An antibody Fv against a Pseudomonas DUF3077 domain-containing protein

The binder covers a helical surface of a DUF3077 domain-containing protein from Pseudomonas, where nonpolar side chains lie among charged ones. Every structure and outcome here is a computed prediction, not an experimental result.

Target sequence: MNNHDKAVHMIETEIATIPTTQFPVMAGSVCRMAVFLAHRLDAIVSTERDEYLKRIRALEMTRYVELLKGEAA

Starting Fv: VH: EVQLVQSGAEVKKPGESLKISCKGSGYSSITDWMGWVRQMPGKGLEWMGDILLYDSYAYYSEKFKVQVTISADKSISTAYLQWSSLKASDTAMYYCARRPRSRPGVLLYWGQGTLVTVSS VL: DIVMTQTPLSLSVTPGQPASISCRSSQSILYSDGTTVLHWYLQKPGQSPQLLIYEVSNRYEGVPDRFSGSGSGTDFTLKISRVEAEDVGVYYCMQLFEGDITFGQGTKVEIK

Co-folded model of the target and the binder:
Amino acid sequence: MNNHDKAVHMIETEIATIPTTQFPVMAGSVCRMAVFLAHRLDAIVSTERDEYLKRIRALEMTRYVELLKGEAA
Amino acid sequence: EVQLVQSGAEVKKPGESLKISCKGSGYSSITDWMGWVRQMPGKGLEWMGDILLYDSYAYYSEKFKVQVTISADKSISTAYLQWSSLKASDTAMYYCARRPRSRPGVLLYWGQGTLVTVSS
Amino acid sequence: DIVMTQTPLSLSVTPGQPASISCRSSQSILYSDGTTVLHWYLQKPGQSPQLLIYEVSNRYEGVPDRFSGSGSGTDFTLKISRVEAEDVGVYYCMQLFEGDITFGQGTKVEIK
Repeated sequence: MNNHDKAVHMIETEIATIPTTQFPVMAGSVCRMAVFLAHRLDAIVSTERDEYLKRIRALEMTRYVELLKGEAA
Repeated sequence: EVQLVQSGAEVKKPGESLKISCKGSGYSSITDWMGWVRQMPGKGLEWMGDILLYDSYAYYSEKFKVQVTISADKSISTAYLQWSSLKASDTAMYYCARRPRSRPGVLLYWGQGTLVTVSS
Repeated sequence: DIVMTQTPLSLSVTPGQPASISCRSSQSILYSDGTTVLHWYLQKPGQSPQLLIYEVSNRYEGVPDRFSGSGSGTDFTLKISRVEAEDVGVYYCMQLFEGDITFGQGTKVEIK
């Protein structure tokens, strides 16, 4: 498995934790670190990095809103 | 109670750099997002982007992504908005805004605004 | 980006009369759990914006009960049952959906 495939696998594995985490801010930060590291090591390109970051934000904020709704009840 | 205090008004010339600040006080959380909102003279509110103090990650609206830099210093609960080269069109009121610790997920706390005037 | 469109952009109201402001999103902003993060703000002359209504219909503490919000999906409404002089300013809707944050254009409310 080349470095690109390894990076994508790790990033996707971390992203998959966001929808069910009790700690979306921390989960989002872990995902962002993986993406930035993969890009710094040239394992993913800038367009992939930017798409991952956009996707992570959408998932993190969605989960955050879900948890606030549950607490407000 | 969270209070947001912004740096003072600025009068600048085109091409100059500028960094304005927004300091949170009270029981501020580094796991909350702090946002920046632009209001051009006589115009409405525009969300520019926000920053998570926890990891210093700034997220920008597409309109502002290459125009400004959002940064933070979590040790003093402060967010910054920065231009490398101001334009006359950057003349506006700039607000910082933050959601409360309360559970409704609303943007409740607003700074007093920083008026930036850029004149040729 | 999700576009929020307010109508009318300007409203001149006789004191004591009702006012109604519409806000429409370019796409649904409904979360799967039924939550809609759609807020209403008032910016009085010379002041920072202040929260009136959060999550469509919830009045923030201290907001008079003459203010009410309603709507779902893409269409949302702020109503003022009896406009008072202190209600003058610009009203904005704001949405948050999947990390996207946008304001409506604003509705200026004046007393005539």

Binder residues carry H: for the heavy chain or L: for the light chain, and target residues have no prefix. Numbering is sequential along each chain. At the start, the heavy chain meets V25, M26, S29, R32, F36, L53, R57 and M61, while the light chain meets R57, A58, T62 and V65. Each mutant is compared with the parent sequence, the best design so far, and its edits carry forward only if it improves on that design.

What is your call on H:Y57N: keep, cut or indifferent?

Prediction: Cut; modelled binding worsens. In CDR-H2, H:Y57 rests against R32, F36 and L53. The mutant cannot be placed reliably, so its contacts are unknown, but a small polar amide probably cannot cover this patch as the ring does.

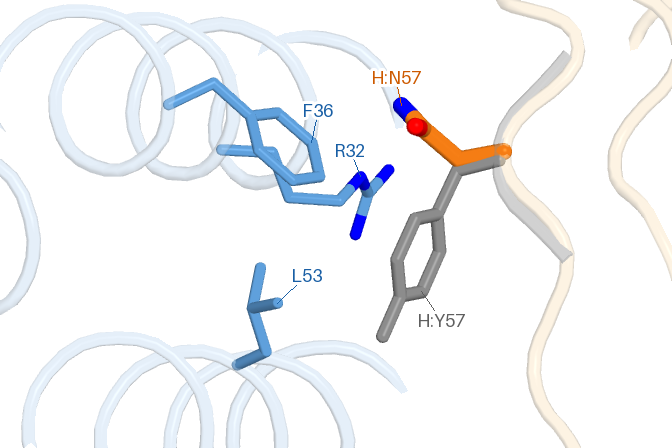
H:Y57N overlaid on the parent pose near R32, F36 and L53, with the old side chain gray, the new one orange and target residues blue. Throughout, dashed lines are the polar contacts of just the one model drawn; the discussion ignores those that don't recur across predictions.

Would you estimate that L:G99R strengthens, weakens or preserves binding?

Prediction: Weakens it greatly, by this estimate. L:G99 in CDR-L3 makes a backbone hydrogen bond to R57, and the mutant has no dependable pose. A long, positive side chain may be hard to fit beside R57 in this particular parent sequence.

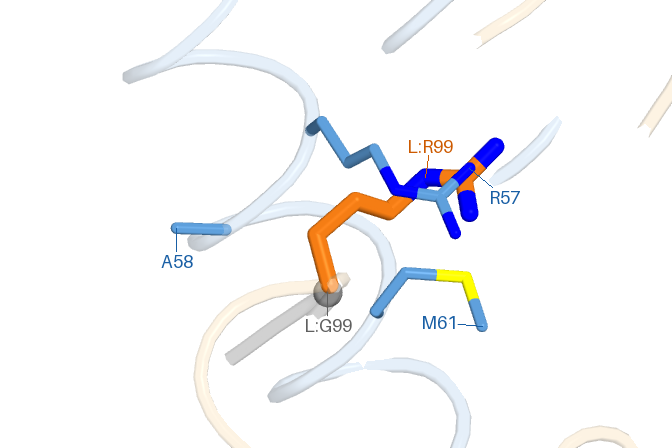
L:G99R overlaid on the parent pose near R57, A58 and M61.

Do H:D55N and H:Y59T together make a better or a worse binder?

Prediction: A far worse binder is expected. In CDR-H2, H:D55 forms a salt bridge with R32 and a hydrogen bond to S29, while H:Y59 lies against R57. No trustworthy pose emerges for the mutant. Losing the charge, the ring or both could be responsible.

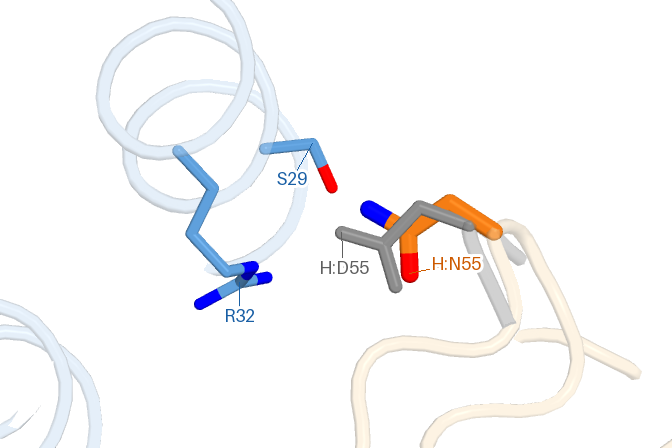
H:D55N overlaid on the parent pose near S29 and R32.

How does predicted affinity change with H:D32Q and H:D55T?

Prediction: Predicted affinity falls sharply. H:D32 in CDR-H1 only grazes Y64, whereas H:D55 holds S29 and R32. The mutant's placement is uncertain. Threonine cannot form the salt bridge, a plausible cause shared with the previous mutant, though neither edit is tested alone.

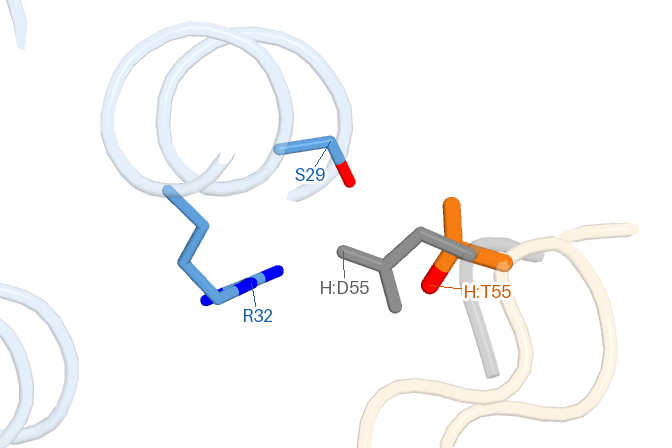
H:D55T overlaid on the parent pose near S29 and R32.

If the binder carried L:D33N, would its binding get stronger?

Prediction: Yes, it is expected to get stronger. L:D33 in CDR-L1 lightly touches E66 and K69; asparagine brushes these as well as V65 and E71. Removing a negative charge near two glutamates may ease repulsion. The gain comes despite H:W33 losing contact with M61, and L:D33N joins the parent sequence.

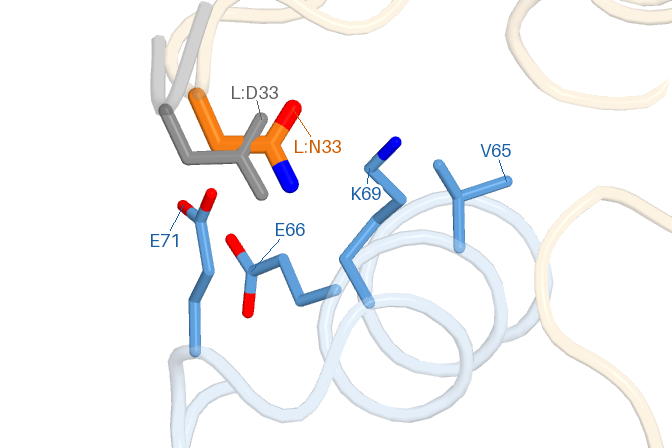
L:D33N with V65, E66, K69 and E71.

Keep, cut or indifferent: where does H:P104R belong?

Prediction: Indifferent; modelled binding is flat. Proline and arginine at this CDR-H3 position both lean on L68, so arginine's hydrocarbon stem may simply stand in for the ring. The parent sequence keeps proline.

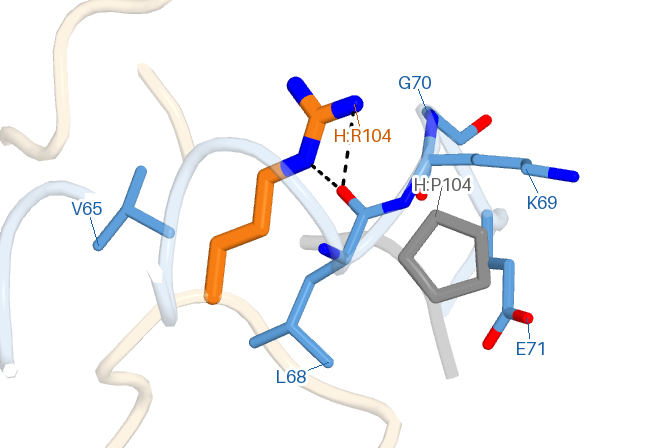
H:P104R near L68, K69 and E71, with the parent overlaid on the mutant's pose.

What is your best estimate for H:R99L: stronger, weaker or preserved binding?

Prediction: Stronger, by this estimate. Both side chains at this CDR-H3 position only skim M61 and Y64, but in the mutant H:W33 gains packing against E60, M61 and Y64. A smaller, uncharged residue may let the tryptophan settle onto the helix. H:R99L joins the parent sequence.

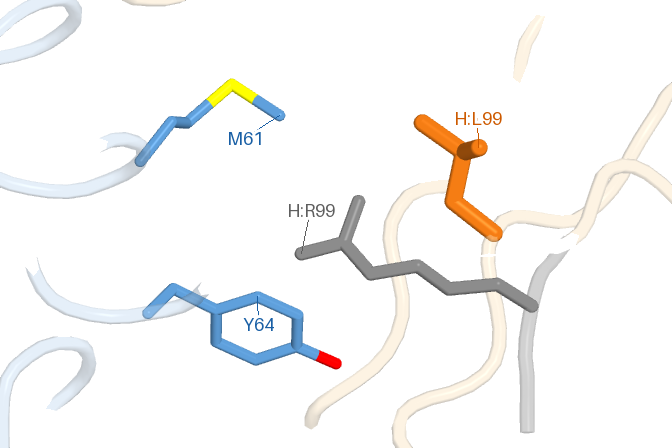
H:R99L with M61 and Y64.

Is the binder better or worse with H:D50G and H:Y54M?

Prediction: Much worse, as modelled. In CDR-H2, glycine gives up the salt bridge from H:D50 to R57, while methionine keeps the tyrosine's contacts with V25 and M26 but not S29. H:W33 also loses E60, although H:P104 gains Y64. The missing salt bridge is a likely cause, but the two edits cannot be separated here.

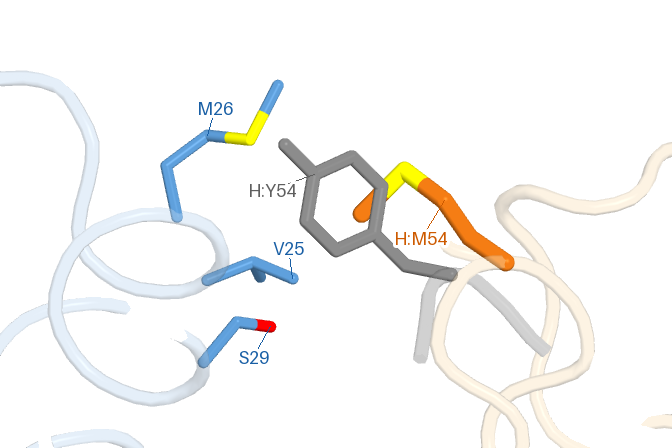
H:Y54M with V25, M26 and S29.

What happens to predicted affinity when L:G99R is made in the current parent sequence?

Prediction: Predicted affinity holds steady. Arginine retains the backbone hydrogen bond to R57 and lies against K54, R57 and A58. H:E62 gains a salt bridge with K54, while H:Y54 loses V25. The same edit is very costly in the starting design, so L:D33N and H:R99L may steady the interface enough to accommodate it. Glycine stays.

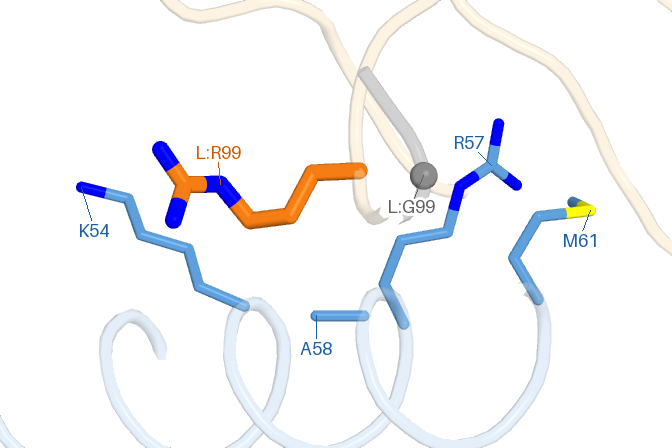
L:G99R with K54, R57, A58 and M61.

Would H:V106I together with L:T35I make binding stronger?

Prediction: No, it is expected to stay about the same. In CDR-H3, H:V106 meets L68, and isoleucine reaches Y64 and V65 too. In CDR-L1, L:T35 and its replacement both contact V65 and K69. The added nonpolar contact brings no clear gain, and neither edit is kept.

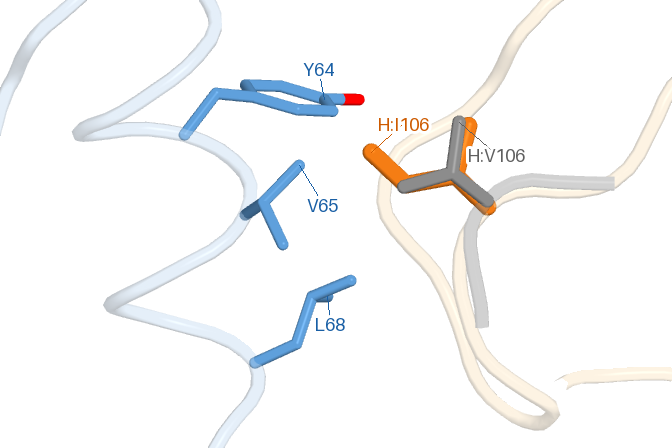
H:V106I with Y64, V65 and L68.

Does H:R101K strengthen, weaken or preserve binding?

Prediction: Preserves it, by this estimate. H:R101 in CDR-H3 grazes Y64 and L68. Lysine makes a backbone hydrogen bond to Y64, while H:Y54 loses V25, and these shifts may offset each other. The parent sequence is unchanged.

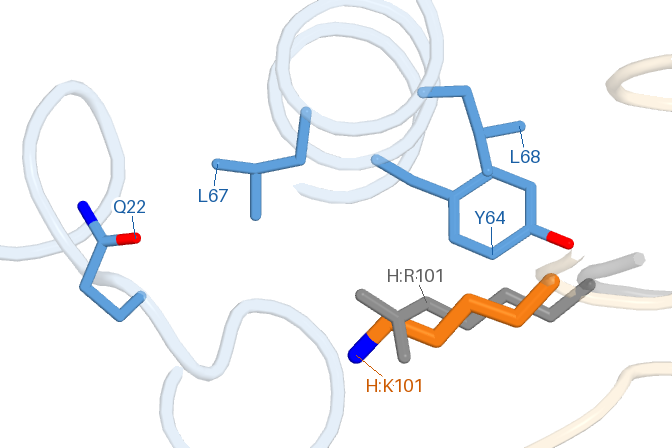
H:R101K with Q22, Y64, L67 and L68.

Do H:W33S and H:L52I turn this into a better or a worse binder?

Prediction: Neither; it stays comparable in the model. H:W33 in CDR-H1 covers V25, E60, M61 and Y64, whereas serine makes no lasting contact. H:L52 in CDR-H2 presses on V25, whereas isoleucine merely brushes V25, R32 and E60. H:Y59 gains a hydrogen bond to the L53 backbone, but the contacts do not explain why so much lost packing costs so little. Neither edit is kept.

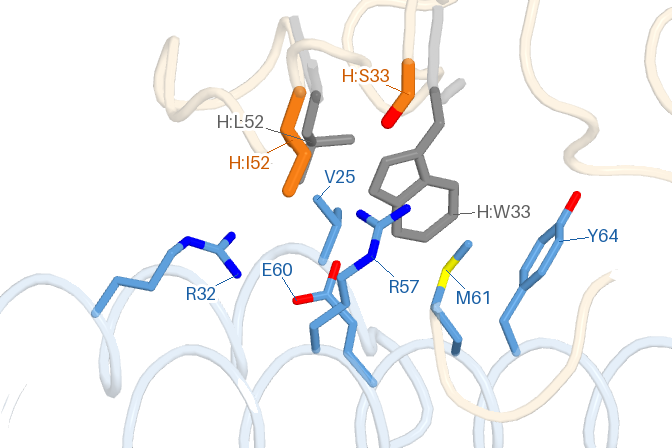
H:W33S and H:L52I with V25, R32, E60, M61 and Y64.

How does predicted affinity respond to H:R101I?

Prediction: Predicted affinity holds steady. Isoleucine sits against Y64, replacing arginine's light touches on Y64 and L68. With both lysine and isoleucine tolerated, this position seems not to depend on charge. Arginine stays.

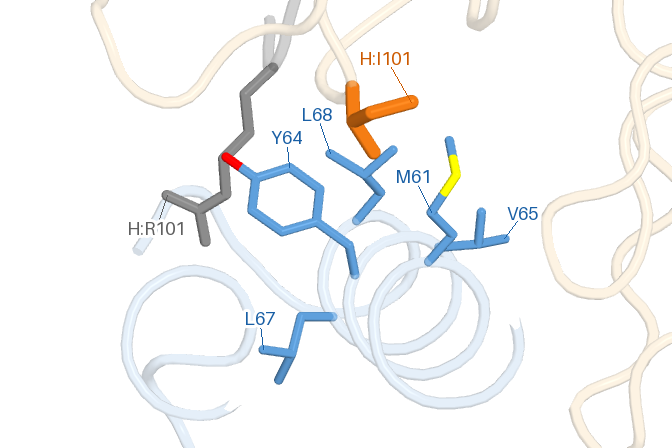
H:R101I with M61, Y64 and L68.

If the binder carried H:D50Y, would it hold the target more tightly?

Prediction: No, modelled binding would weaken greatly. Tyrosine trades the R57 salt bridge for contact with M61. H:W33 shifts from E60 and Y64 to R32, H:Y54 loses V25, and H:Y59 gains packing and a hydrogen bond at L53. Both mutants lacking H:D50 fare badly, one with a tiny replacement and one with a large one, which suggests that the charge matters. Aspartate stays.

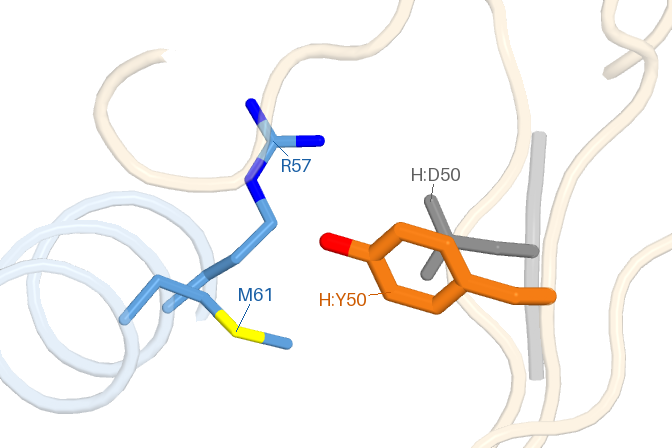
H:D50Y with R57 and M61.

How would you call H:Y59F: keep, cut or indifferent?

Prediction: Indifferent; computed binding is flat. Phenylalanine lies against R57 as tyrosine does, and H:L99 gains a backbone hydrogen bond to Y64. The hydroxyl appears dispensable, but the parent sequence retains tyrosine.

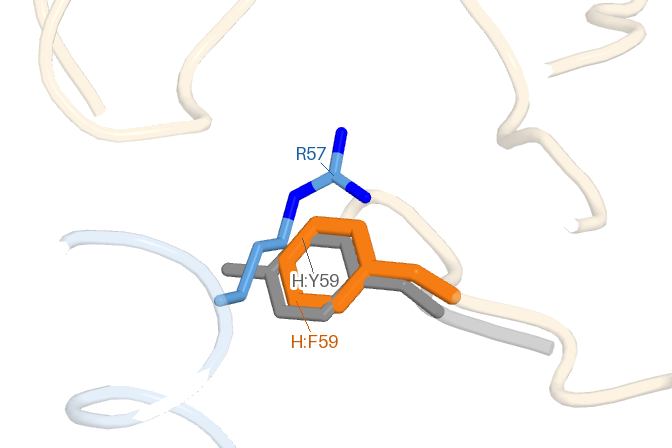
H:Y59F with R57.

Would you expect H:S102T with H:P104R to strengthen, weaken or preserve binding?

Prediction: Strengthen it, by this estimate. Neither CDR-H3 residue has a lasting target contact in the current parent sequence; afterwards, threonine grazes L68 and arginine grazes K69. Elsewhere, H:L99 gains a backbone hydrogen bond to Y64, L:S32 a hydrogen bond to E66, and L:L96 packing against V65, so the benefit may come from reseating the loops. H:P104R alone is neutral in an earlier parent sequence and H:S102T is never tested alone, so the credit goes to the pair. Both are kept.

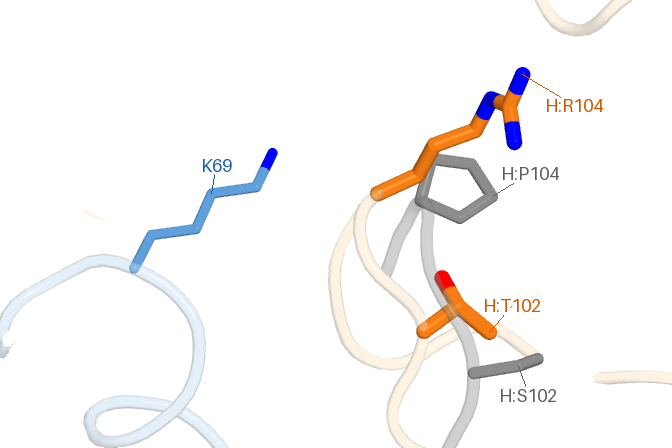
H:S102T and H:P104R with K69.

The best design overall carries L:D33N, H:R99L, H:S102T and H:P104R. Its predicted binding is far better than the starting design's, and its interface is modelled with confidence.

Final Fv: VH: EVQLVQSGAEVKKPGESLKISCKGSGYSSITDWMGWVRQMPGKGLEWMGDILLYDSYAYYSEKFKVQVTISADKSISTAYLQWSSLKASDTAMYYCARLPRTRRGVLLYWGQGTLVTVSS VL: DIVMTQTPLSLSVTPGQPASISCRSSQSILYSNGTTVLHWYLQKPGQSPQLLIYEVSNRYEGVPDRFSGSGSGTDFTLKISRVEAEDVGVYYCMQLFEGDITFGQGTKVEIK

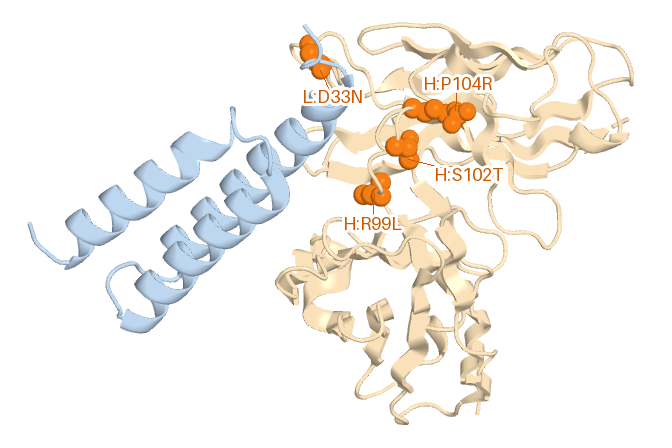
The final complex, with the target pale blue, the binder pale orange and side chains that differ from the start as orange spheres.

The predictions favor a binder that answers the target's arginines with acids: H:D50 for R57 and, on the evidence of paired edits, H:D55 for R32. They favor tyrosine over a small polar residue at H:Y57, facing R32, F36 and L53. H:Y54 covers V25, M26 and S29, though its own contribution is not isolated, and either tyrosine or phenylalanine serves at H:Y59. L:G99 supplies a backbone hydrogen bond to R57, with arginine tolerated there in only one of two backgrounds.

Along the helix from M61 to K69, the predictions favor a neutral amide at L:N33 near E66, leucine over arginine at H:L99, and H:T102 together with H:R104. H:R101 accepts varied side chains, and even H:W33 can be replaced alongside H:L52I. The edits to avoid are those that strip the CDR-H2 acids or the H:Y57 ring, and extra nonpolar contact alone should not be expected to improve binding.